# Minibinder variants against a SpoU-type methyltransferase

The target is a tRNA/rRNA methyltransferase SpoU type domain-containing protein from Weeksellaceae.

Target sequence: MQLEHHEIINLKHHKEISLILEHLQSPENVGLILRTAEAMGVQKVVILSDNFHQLSPRIKRTTRSTENNLNIIFVNSWEEALNHFEKSIHFYALEKTSKSVDYATFEYHFPCAIVCGNEKNGVSEKALEKCTDHLHINMYGKNTSLNVAIATGILLSKIVS

Starting binder sequence: GLDPEDMSPAEQRLFLGALQLVFAMLRYGVTTFEELARRREPDLLPEFTPEEFARAMELFVRFFGFPPIPREQLREFAEAYVAAYRAAKRRQ

Structure prediction before any mutation:
């Protein structure tokens, strides 16, 4: 109880945070991200997919109540995705690039949308061009690639803190 | 704190469950697992054995740099959570 009452319960956030899931391939990763985003107070998730309008039965069993607490929007193009955001929104890519900065020391501005990339290919060049900033989580080991759902959870925990 | 790459895939999933649990409690402003279970759809509650709960919370506190939870207290939390989870699933 100590963590919930003393250190966690007194934290509040009024930050407007959305996610864009760019062509994620794993239904399990999508479900994990949706559950985590809902728990952390994300309000809108735009799923950019060639198979829009469709969550797999496995995802639906896991995220049934998420649909009651999240605005989940399916689109099949970046142009359509942008139509769901105010022009003033800050787009941040969760991707290590030549200009990316450490997620832990970055000064976040709101409202913002976080772009989470394909498990294999990461965030596309088109998406990176739309993002005002690129954020990375420092990785020091042999395999350095972090599961996208885990990386998203870590980033969100920093933003809402 | 804990470096994310030092977690195995199994530990990463436990850690994500801990994030979901703790941050949901923060979002709803609740202090007990029973309160959380009344407000949140049972399918959104992470499923843990008592051992998995304990490991998940150990990873959580290490990652965020909080003091370790005393073993007896952690066991009590794990039992309370599993009981609340089971009660919520039965009401579903």
């Amino acid at each position: 109880m100590q963590l919930e009452h003393h250190e966690i319960i007194n934290l509040k956030h009024h930050k407007e945070i959305s996610l864009i899931l760019e062509h994620l391939q794993s239904p399990e990763n999508v479900g994990l991200i949706l559950r985590t985003a809902e728990a952390m107070g994300v309000q809108k998730v735009v799923i950019l997919s060639d198979n829009f309008h469709q969550l797999s039965p496995r995802i639906k069993r896991t995220t049934r109540s998420t649909e009651n607490n999240l605005n989940i929007i399916f689109v099949n193009s970046w142009e359509e995705a942008l139509n769901h955001f105010e022009k003033s929104i800050h787009f941040y890519a969760l991707e290590k690039t030549s200009k990316s900065v450490d997620y832990a020391t970055f000064e976040y501005h709101f409202p913002c949308a976080i772009v989470c990339g394909n498990e294999k290919n990461g965030v596309s060049e088109k998406a990176l061009e739309k993002c005002t900033d690129h954020l990375h989580i420092n990785m020091y080991g042999k395999n350095t690639s972090l599961n996208v759902a885990i990386a998203t959870g870590i980033l969100l925990s920093k933003i809402v803190s | 704190g804990l470096d994310p790459e030092d977690m195995s895939p199994a530990e990463q999933r436990l850690f994500l469950g801990a994030l979901q649990l703790v941050f949901a409690m923060l979002r709803y402003g609740v202090t007990t697992f029973e309160e959380l279970a009344r407000r949140r759809e049972p399918d959104l509650l992470p499923e843990f054995t008592p051992e998995e709960f304990a490991r998940a919370m150990e990873l959580f506190v290490r990652f965020f740099g909080f003091p370790p939870i005393p073993r007896e207290q952690l066991r009590e939390f794990a039992e309370a959570y599993v009981a609340a989870y089971r009660a919520a699933k039965r009401r579903q």

Every structure and outcome below is computed, so the rankings reflect predicted interfaces rather than measured affinities.

## The interface rim and the target's N-terminus

The first variant puts Val22His and Leu45Phe into the starting binder, and computed binding goes down sharply. Val22, on binder helix 1, has no consistent target contact, while Leu45, in a loop, only grazes target Arg35. The variant cannot be placed reliably on the target, and such light contacts don't explain why. The larger side chains may disturb the binder's own packing. The starting design remains the parent sequence.

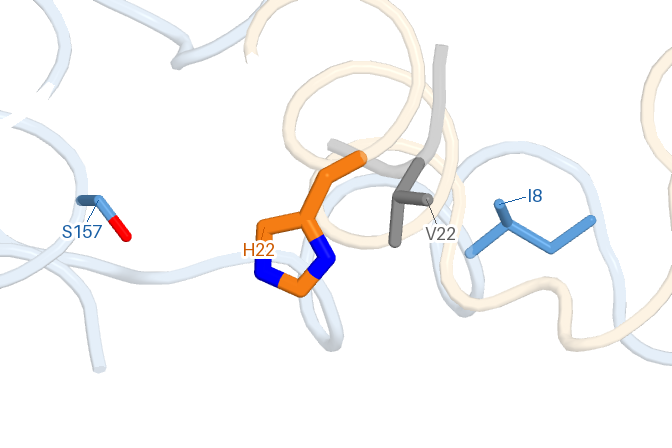
Val22His near target Ile8 and Ser157, with the old side chain in gray, the new one in orange and target residues in blue. Dashes in these pictures mark polar contacts in a single prediction; the text counts only contacts that most of the models share.

With Pro46Trp and Gln73His, the binder comes out behind in the prediction. Its loop residue Pro46 brushes target Arg35, and Gln73 on helix 4 brushes target Met1. No dependable bound structure emerges for the variant. Trading a rigid proline for a bulky indole could reshape the loop, though the histidine may also matter. Neither mutation is kept.

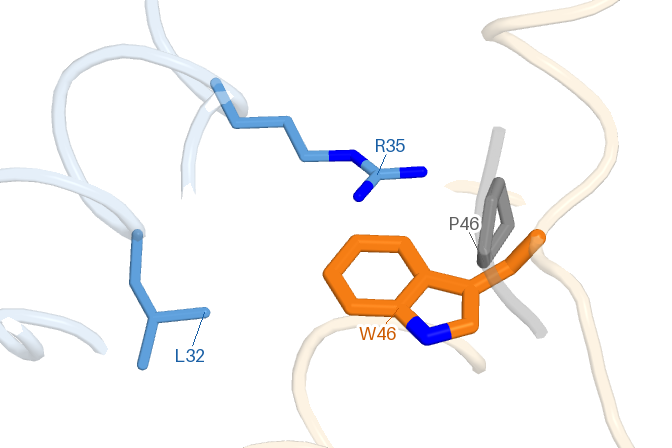
Pro46Trp beside target Leu32 and Arg35.

Phe77Trp changes binder helix 4 alone, and predicted affinity increases. The phenylalanine rests against target Met1, and so does the tryptophan. With the partner unchanged, a reasonable inference is that the broader ring offers the flexible methionine more surface. This variant becomes the parent sequence.

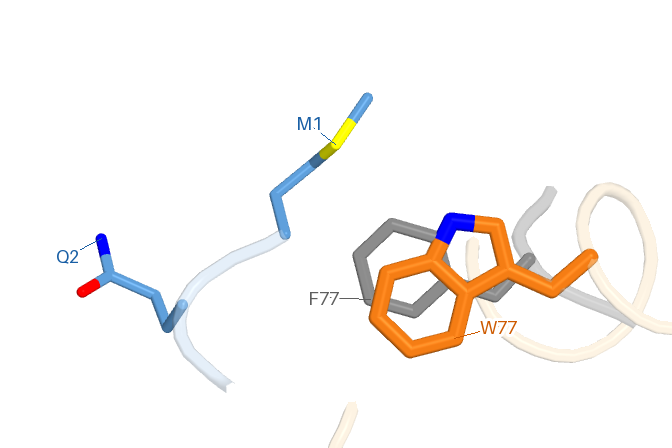
Phe77Trp with target Met1 and Gln2.

## Helix 1 and the surface around target Met40

Next comes Phe23Leu, which lands far behind the parent sequence in the prediction. Binder Phe23 reaches from helix 1 to target Met40, Ser157 and Val160, a largely nonpolar patch. With leucine, the binding arrangement becomes uncertain. Leucine is hydrophobic too, so the site probably needs the reach or flat shape of the ring. Phe23 stays.

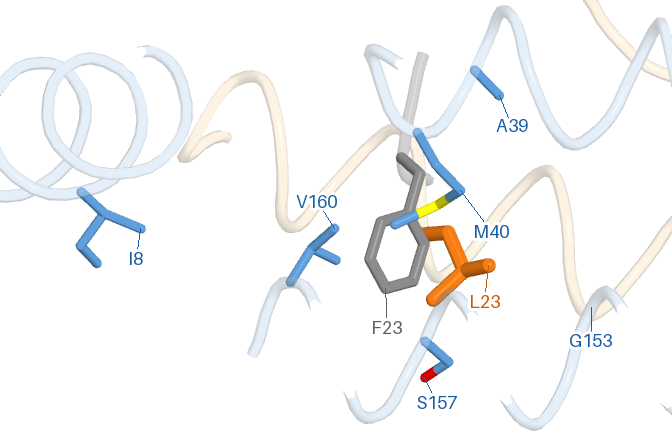
Phe23Leu among target Ala39, Met40, Ser157 and Val160.

Reversing a charge on helix 1 with Arg27Glu sends computed binding down steeply. Binder Arg27 forms a salt bridge with target Glu38, hydrogen-bonds to that residue's backbone and lies against target Gly41. The variant has no trustworthy placement. Glutamate cannot donate that hydrogen bond and would face another negative charge, which plausibly accounts for the loss. The arginine is retained.

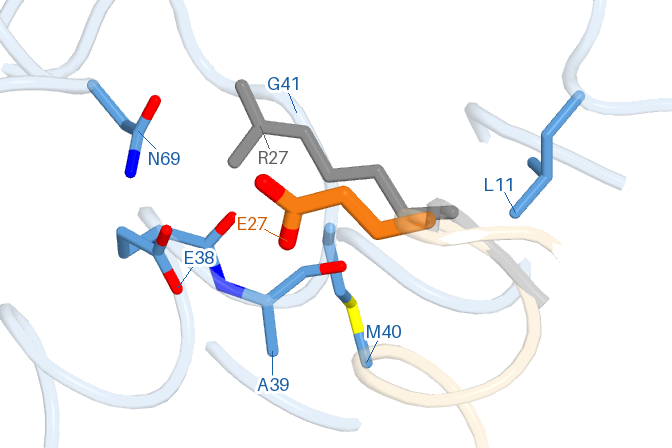
Arg27Glu laid onto the parent's pose, near target Glu38 and Gly41.

Asp3Glu together with Leu19Pro gives a large decrease in predicted affinity. In the parent sequence, loop residue Asp3 has no lasting target contact, whereas Leu19 on helix 1 sits against target Met40 and Gly153. Neither replacement can be located with confidence. Proline is the likelier culprit, since it removes a backbone hydrogen-bond donor inside a helix, but it is not tested alone. Both mutations are dropped.

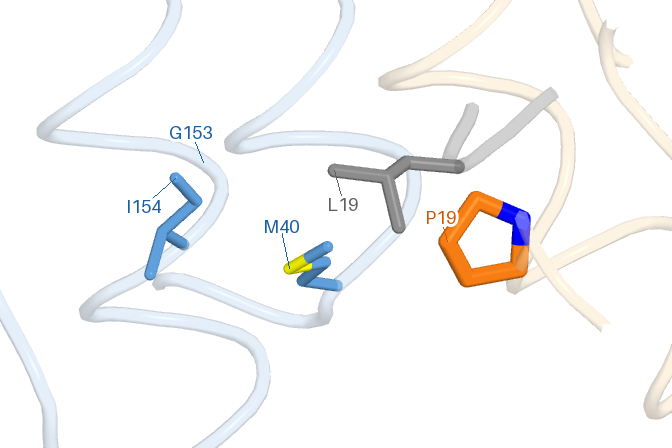
Leu19Pro superimposed on the parent's pose, with target Met40, Gly153 and Ile154.

When Ala24Asn and Leu26Trp enter helix 1 together, computed binding goes far down. Binder Ala24 meets target Ala39, and binder Leu26 lies against target Ile8 and Leu11. The altered complex is too uncertain to read contacts from. Asparagine may be too large and polar for a contact between alanines, or tryptophan may crowd its neighbors. The parent sequence is unchanged.

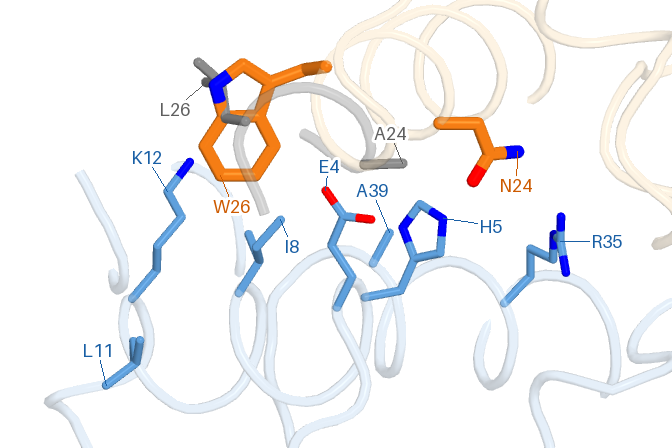
Leu26Trp and Ala24Asn with target Ile8, Leu11, Arg35 and Ala39.

The variant carrying Phe23Ile and Phe64Tyr comes out far behind in the prediction. It loses the binder ring that covers target Met40, Ser157 and Val160, and adds a hydroxyl to a helix 3 ring that also touches Ser157. No convincing docking results. Given Phe23Leu, another aliphatic side chain probably fills this site poorly, although the tyrosine could contribute. Both phenylalanines stay.

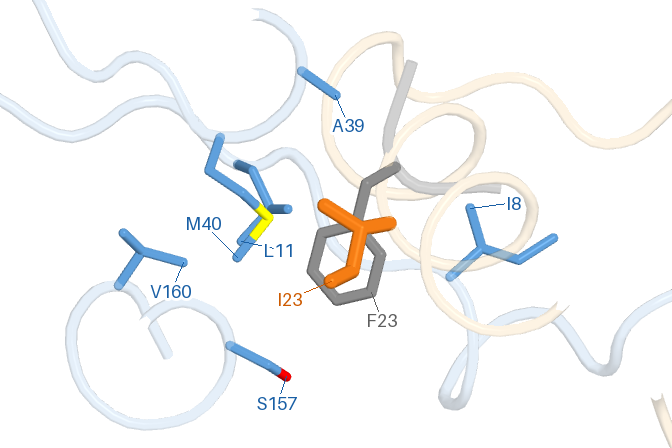
Phe23Ile facing target Met40, Ser157 and Val160.

## Around target Glu38 and Ser65

Arg40Tyr and Asp43Glu both alter one binder loop, and predicted affinity decreases greatly. In the parent sequence, Arg40 makes a salt bridge with target Glu38, while Asp43 leans on target Arg61 and pairs with its charge. The new contacts cannot be assigned. Tyrosine gives up the positive charge, and glutamate extends the negative one by a methylene, so either pairing could suffer. Neither mutation carries forward.

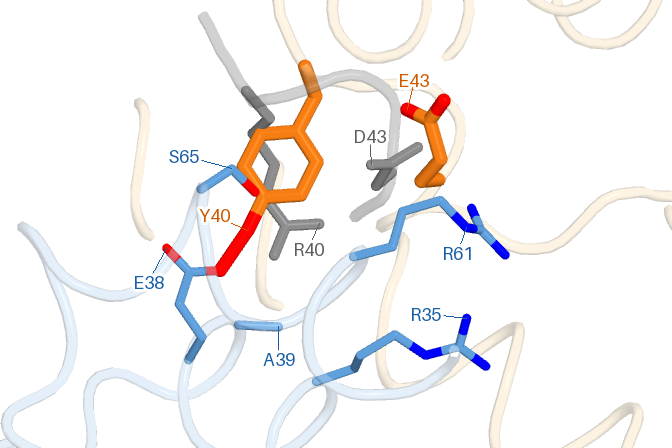
Asp43Glu and Arg40Tyr with target Glu38, Arg61 and Ser65.

Combining Arg40Ile with Leu44Glu takes computed binding down by a wide margin. Isoleucine cannot replace the salt bridge to target Glu38. Binder Leu44 nestles against target Arg35, Ser65 and Thr66, and although these are polar residues, a partly buried carboxylate may suit them less well than a leucine does. That remains a guess, because the variant's position is unresolved. The parent sequence stands.

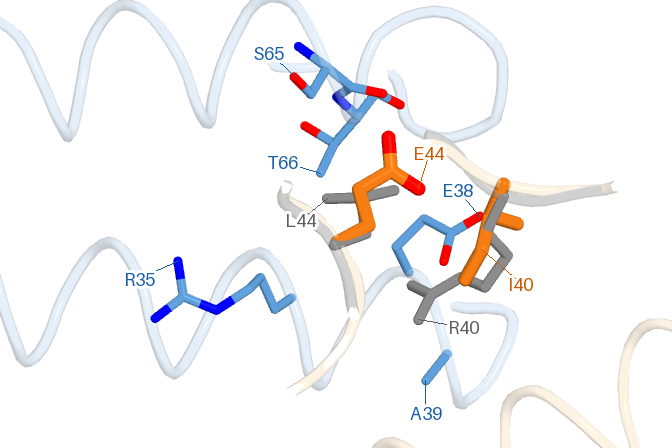
Leu44Glu and Arg40Ile overlaid on the parent's pose, with target Arg35, Glu38, Ser65 and Thr66.

For Arg40Leu plus Phe60Tyr, predicted affinity decreases sharply. Binder position 40 again loses the charge that pairs with target Glu38, while Phe60 on helix 3, which touches target Leu3, gains a hydroxyl. The model offers no reliable complex. The loss of Arg40 is a recurring suspect, though this pair cannot separate the two effects. The variant is set aside.

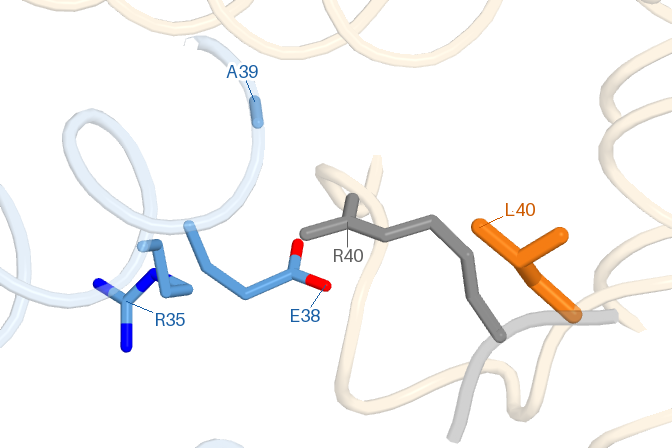
Arg40Leu placed in the parent's pose, beside target Arg35, Glu38 and Ala39.

Arg27His with Phe66Val leaves the binder far behind in the prediction. Its Arg27 normally grips target Glu38, and its loop residue Phe66 covers target Leu3 and Glu7. Where the replacements would sit is unclear. Histidine is shorter than arginine and mostly neutral, so this result and Arg27Glu both fit a need for a long, positive side chain. The smaller valine may cost packing too. Neither is adopted.

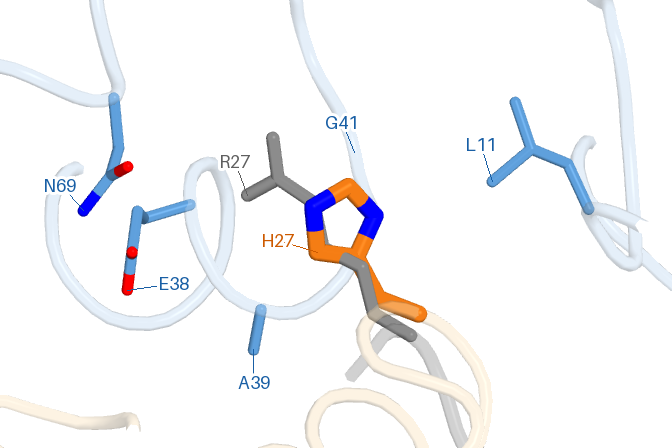
Arg27His near target Glu38, Ala39 and Gly41.

## The patch at target Ile8 and the binder's loops

Pairing Leu26Arg with Phe60Tyr sends computed binding up sharply. Binder Leu26 offers only nonpolar contact with target Ile8 and Leu11. Arginine keeps the Leu11 contact, reaches target Ile9 and hydrogen-bonds to the backbone of Ile8, a role that suits its long carbon stem and polar tip. Binder position 60 switches from target Leu3 to Ile8 on becoming tyrosine.

Nearby contacts shift as well. Binder Val22 now touches target Ile8, binder Met25 meets target Leu3, and binder Thr31 forms a backbone-to-backbone hydrogen bond with that leucine. Meanwhile, binder Leu19 loses target Met40, and binder Trp77 loses target Met1. A better fit to the target's N-terminal stretch may explain the gain, but neither mutation can claim it alone. Tyr60 is evidently acceptable here, which adds to the suspicion on Arg40Leu in the earlier pair. Both mutations join Trp77 in the parent sequence.

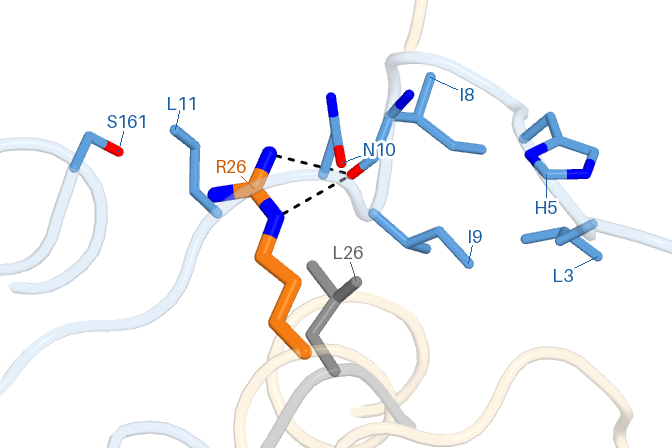
Leu26Arg alongside target Ile8, Ile9 and Leu11.

On this background, Arg40Met and Leu44Glu produce a large decrease in predicted affinity. In the parent sequence, Arg40 hydrogen-bonds to the backbone of target Arg35 as well as pairing with Glu38, and Leu44 contacts target Arg35, Glu38, Ser65 and Thr66. The variant has no well-defined binding mode. Methionine has length but no charge, and the new glutamate could be repelled by target Glu38, so both may hurt. They are discarded.

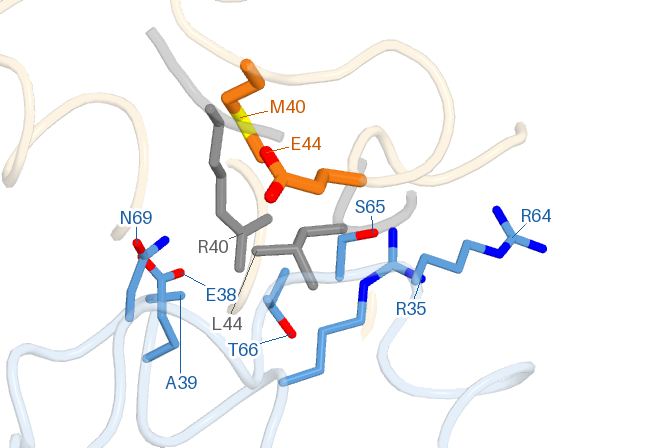
Leu44Glu and Arg40Met with target Arg35, Glu38, Ser65 and Thr66.

With the loop mutations Glu5Gly and Glu41Pro, the binder comes out ahead in the prediction. Its Glu5 lies against target Met139 and Tyr140 and hydrogen-bonds to the backbones of Tyr140 and Gly141. Glycine instead uses its own backbone to hydrogen-bond with target Lys142 and Asn143. Binder Asp3 takes over the bonds to Tyr140 and Gly141, and binder Pro4 picks up Met139. At binder position 41, proline touches target Ser65 just as glutamate does.

Some packing disappears: binder Gln20 leaves target Arg35, Val22 leaves target Ile8, and Arg26 leaves target Ile9. Glycine's flexibility may let the binder follow the target loop more closely, while proline may steady its own loop, but their shares are unknown. Both are kept.

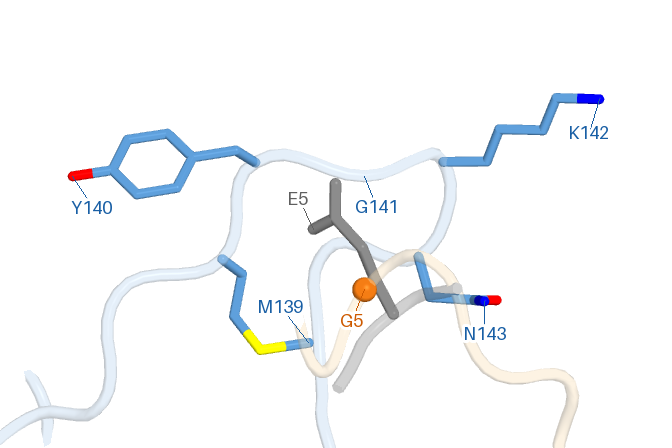
Glu5Gly against target Met139, Tyr140, Gly141, Lys142 and Asn143.

## The interface as a whole

The best design carries Glu5Gly, Leu26Arg, Glu41Pro, Phe60Tyr and Phe77Trp. It comes out far ahead of the start in the prediction, with a confidently modelled interface.

Final binder sequence: GLDPGDMSPAEQRLFLGALQLVFAMRRYGVTTFEELARRRPPDLLPEFTPEEFARAMELYVRFFGFPPIPREQLREWAEAYVAAYRAAKRRQ

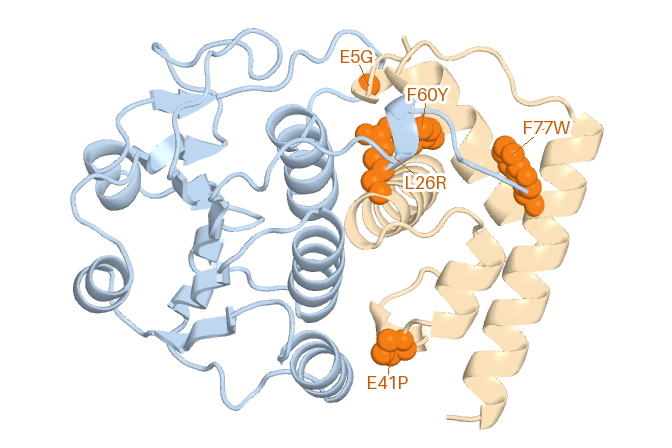
The whole final complex, with the target in pale blue, the binder in pale orange and side chains that differ from the start as orange spheres.

The predictions favor a mostly hydrophobic face on binder helix 1, with an aromatic Phe23 against target Met40, Ser157 and Val160. Binder Phe15, Leu16, Leu19 and the small Ala24 extend that face, while Gln20 hydrogen-bonds to target Thr36. Around target Glu38, they favor long, positive side chains at binder positions 27 and 40, with a nonpolar Leu44 nearby. The evidence is firmest for Phe23 and Arg27, since Arg40 and Leu44 never change alone.

At the edges, the predictions favor Arg26 with Tyr60, Gly5 with Pro41, and Trp77, though Arg26, Tyr60 and Trp77 are not among the final model's consistent contacts. Binder Asp3 and Gly5 supply hydrogen bonds along the target loop from Tyr140 to Asn143. The predictions argue against leucine or isoleucine at binder position 23 and against removing positive charge beside target Glu38. Less certainly, they disfavor proline at position 19, extra bulk at 24 and an acid at 44.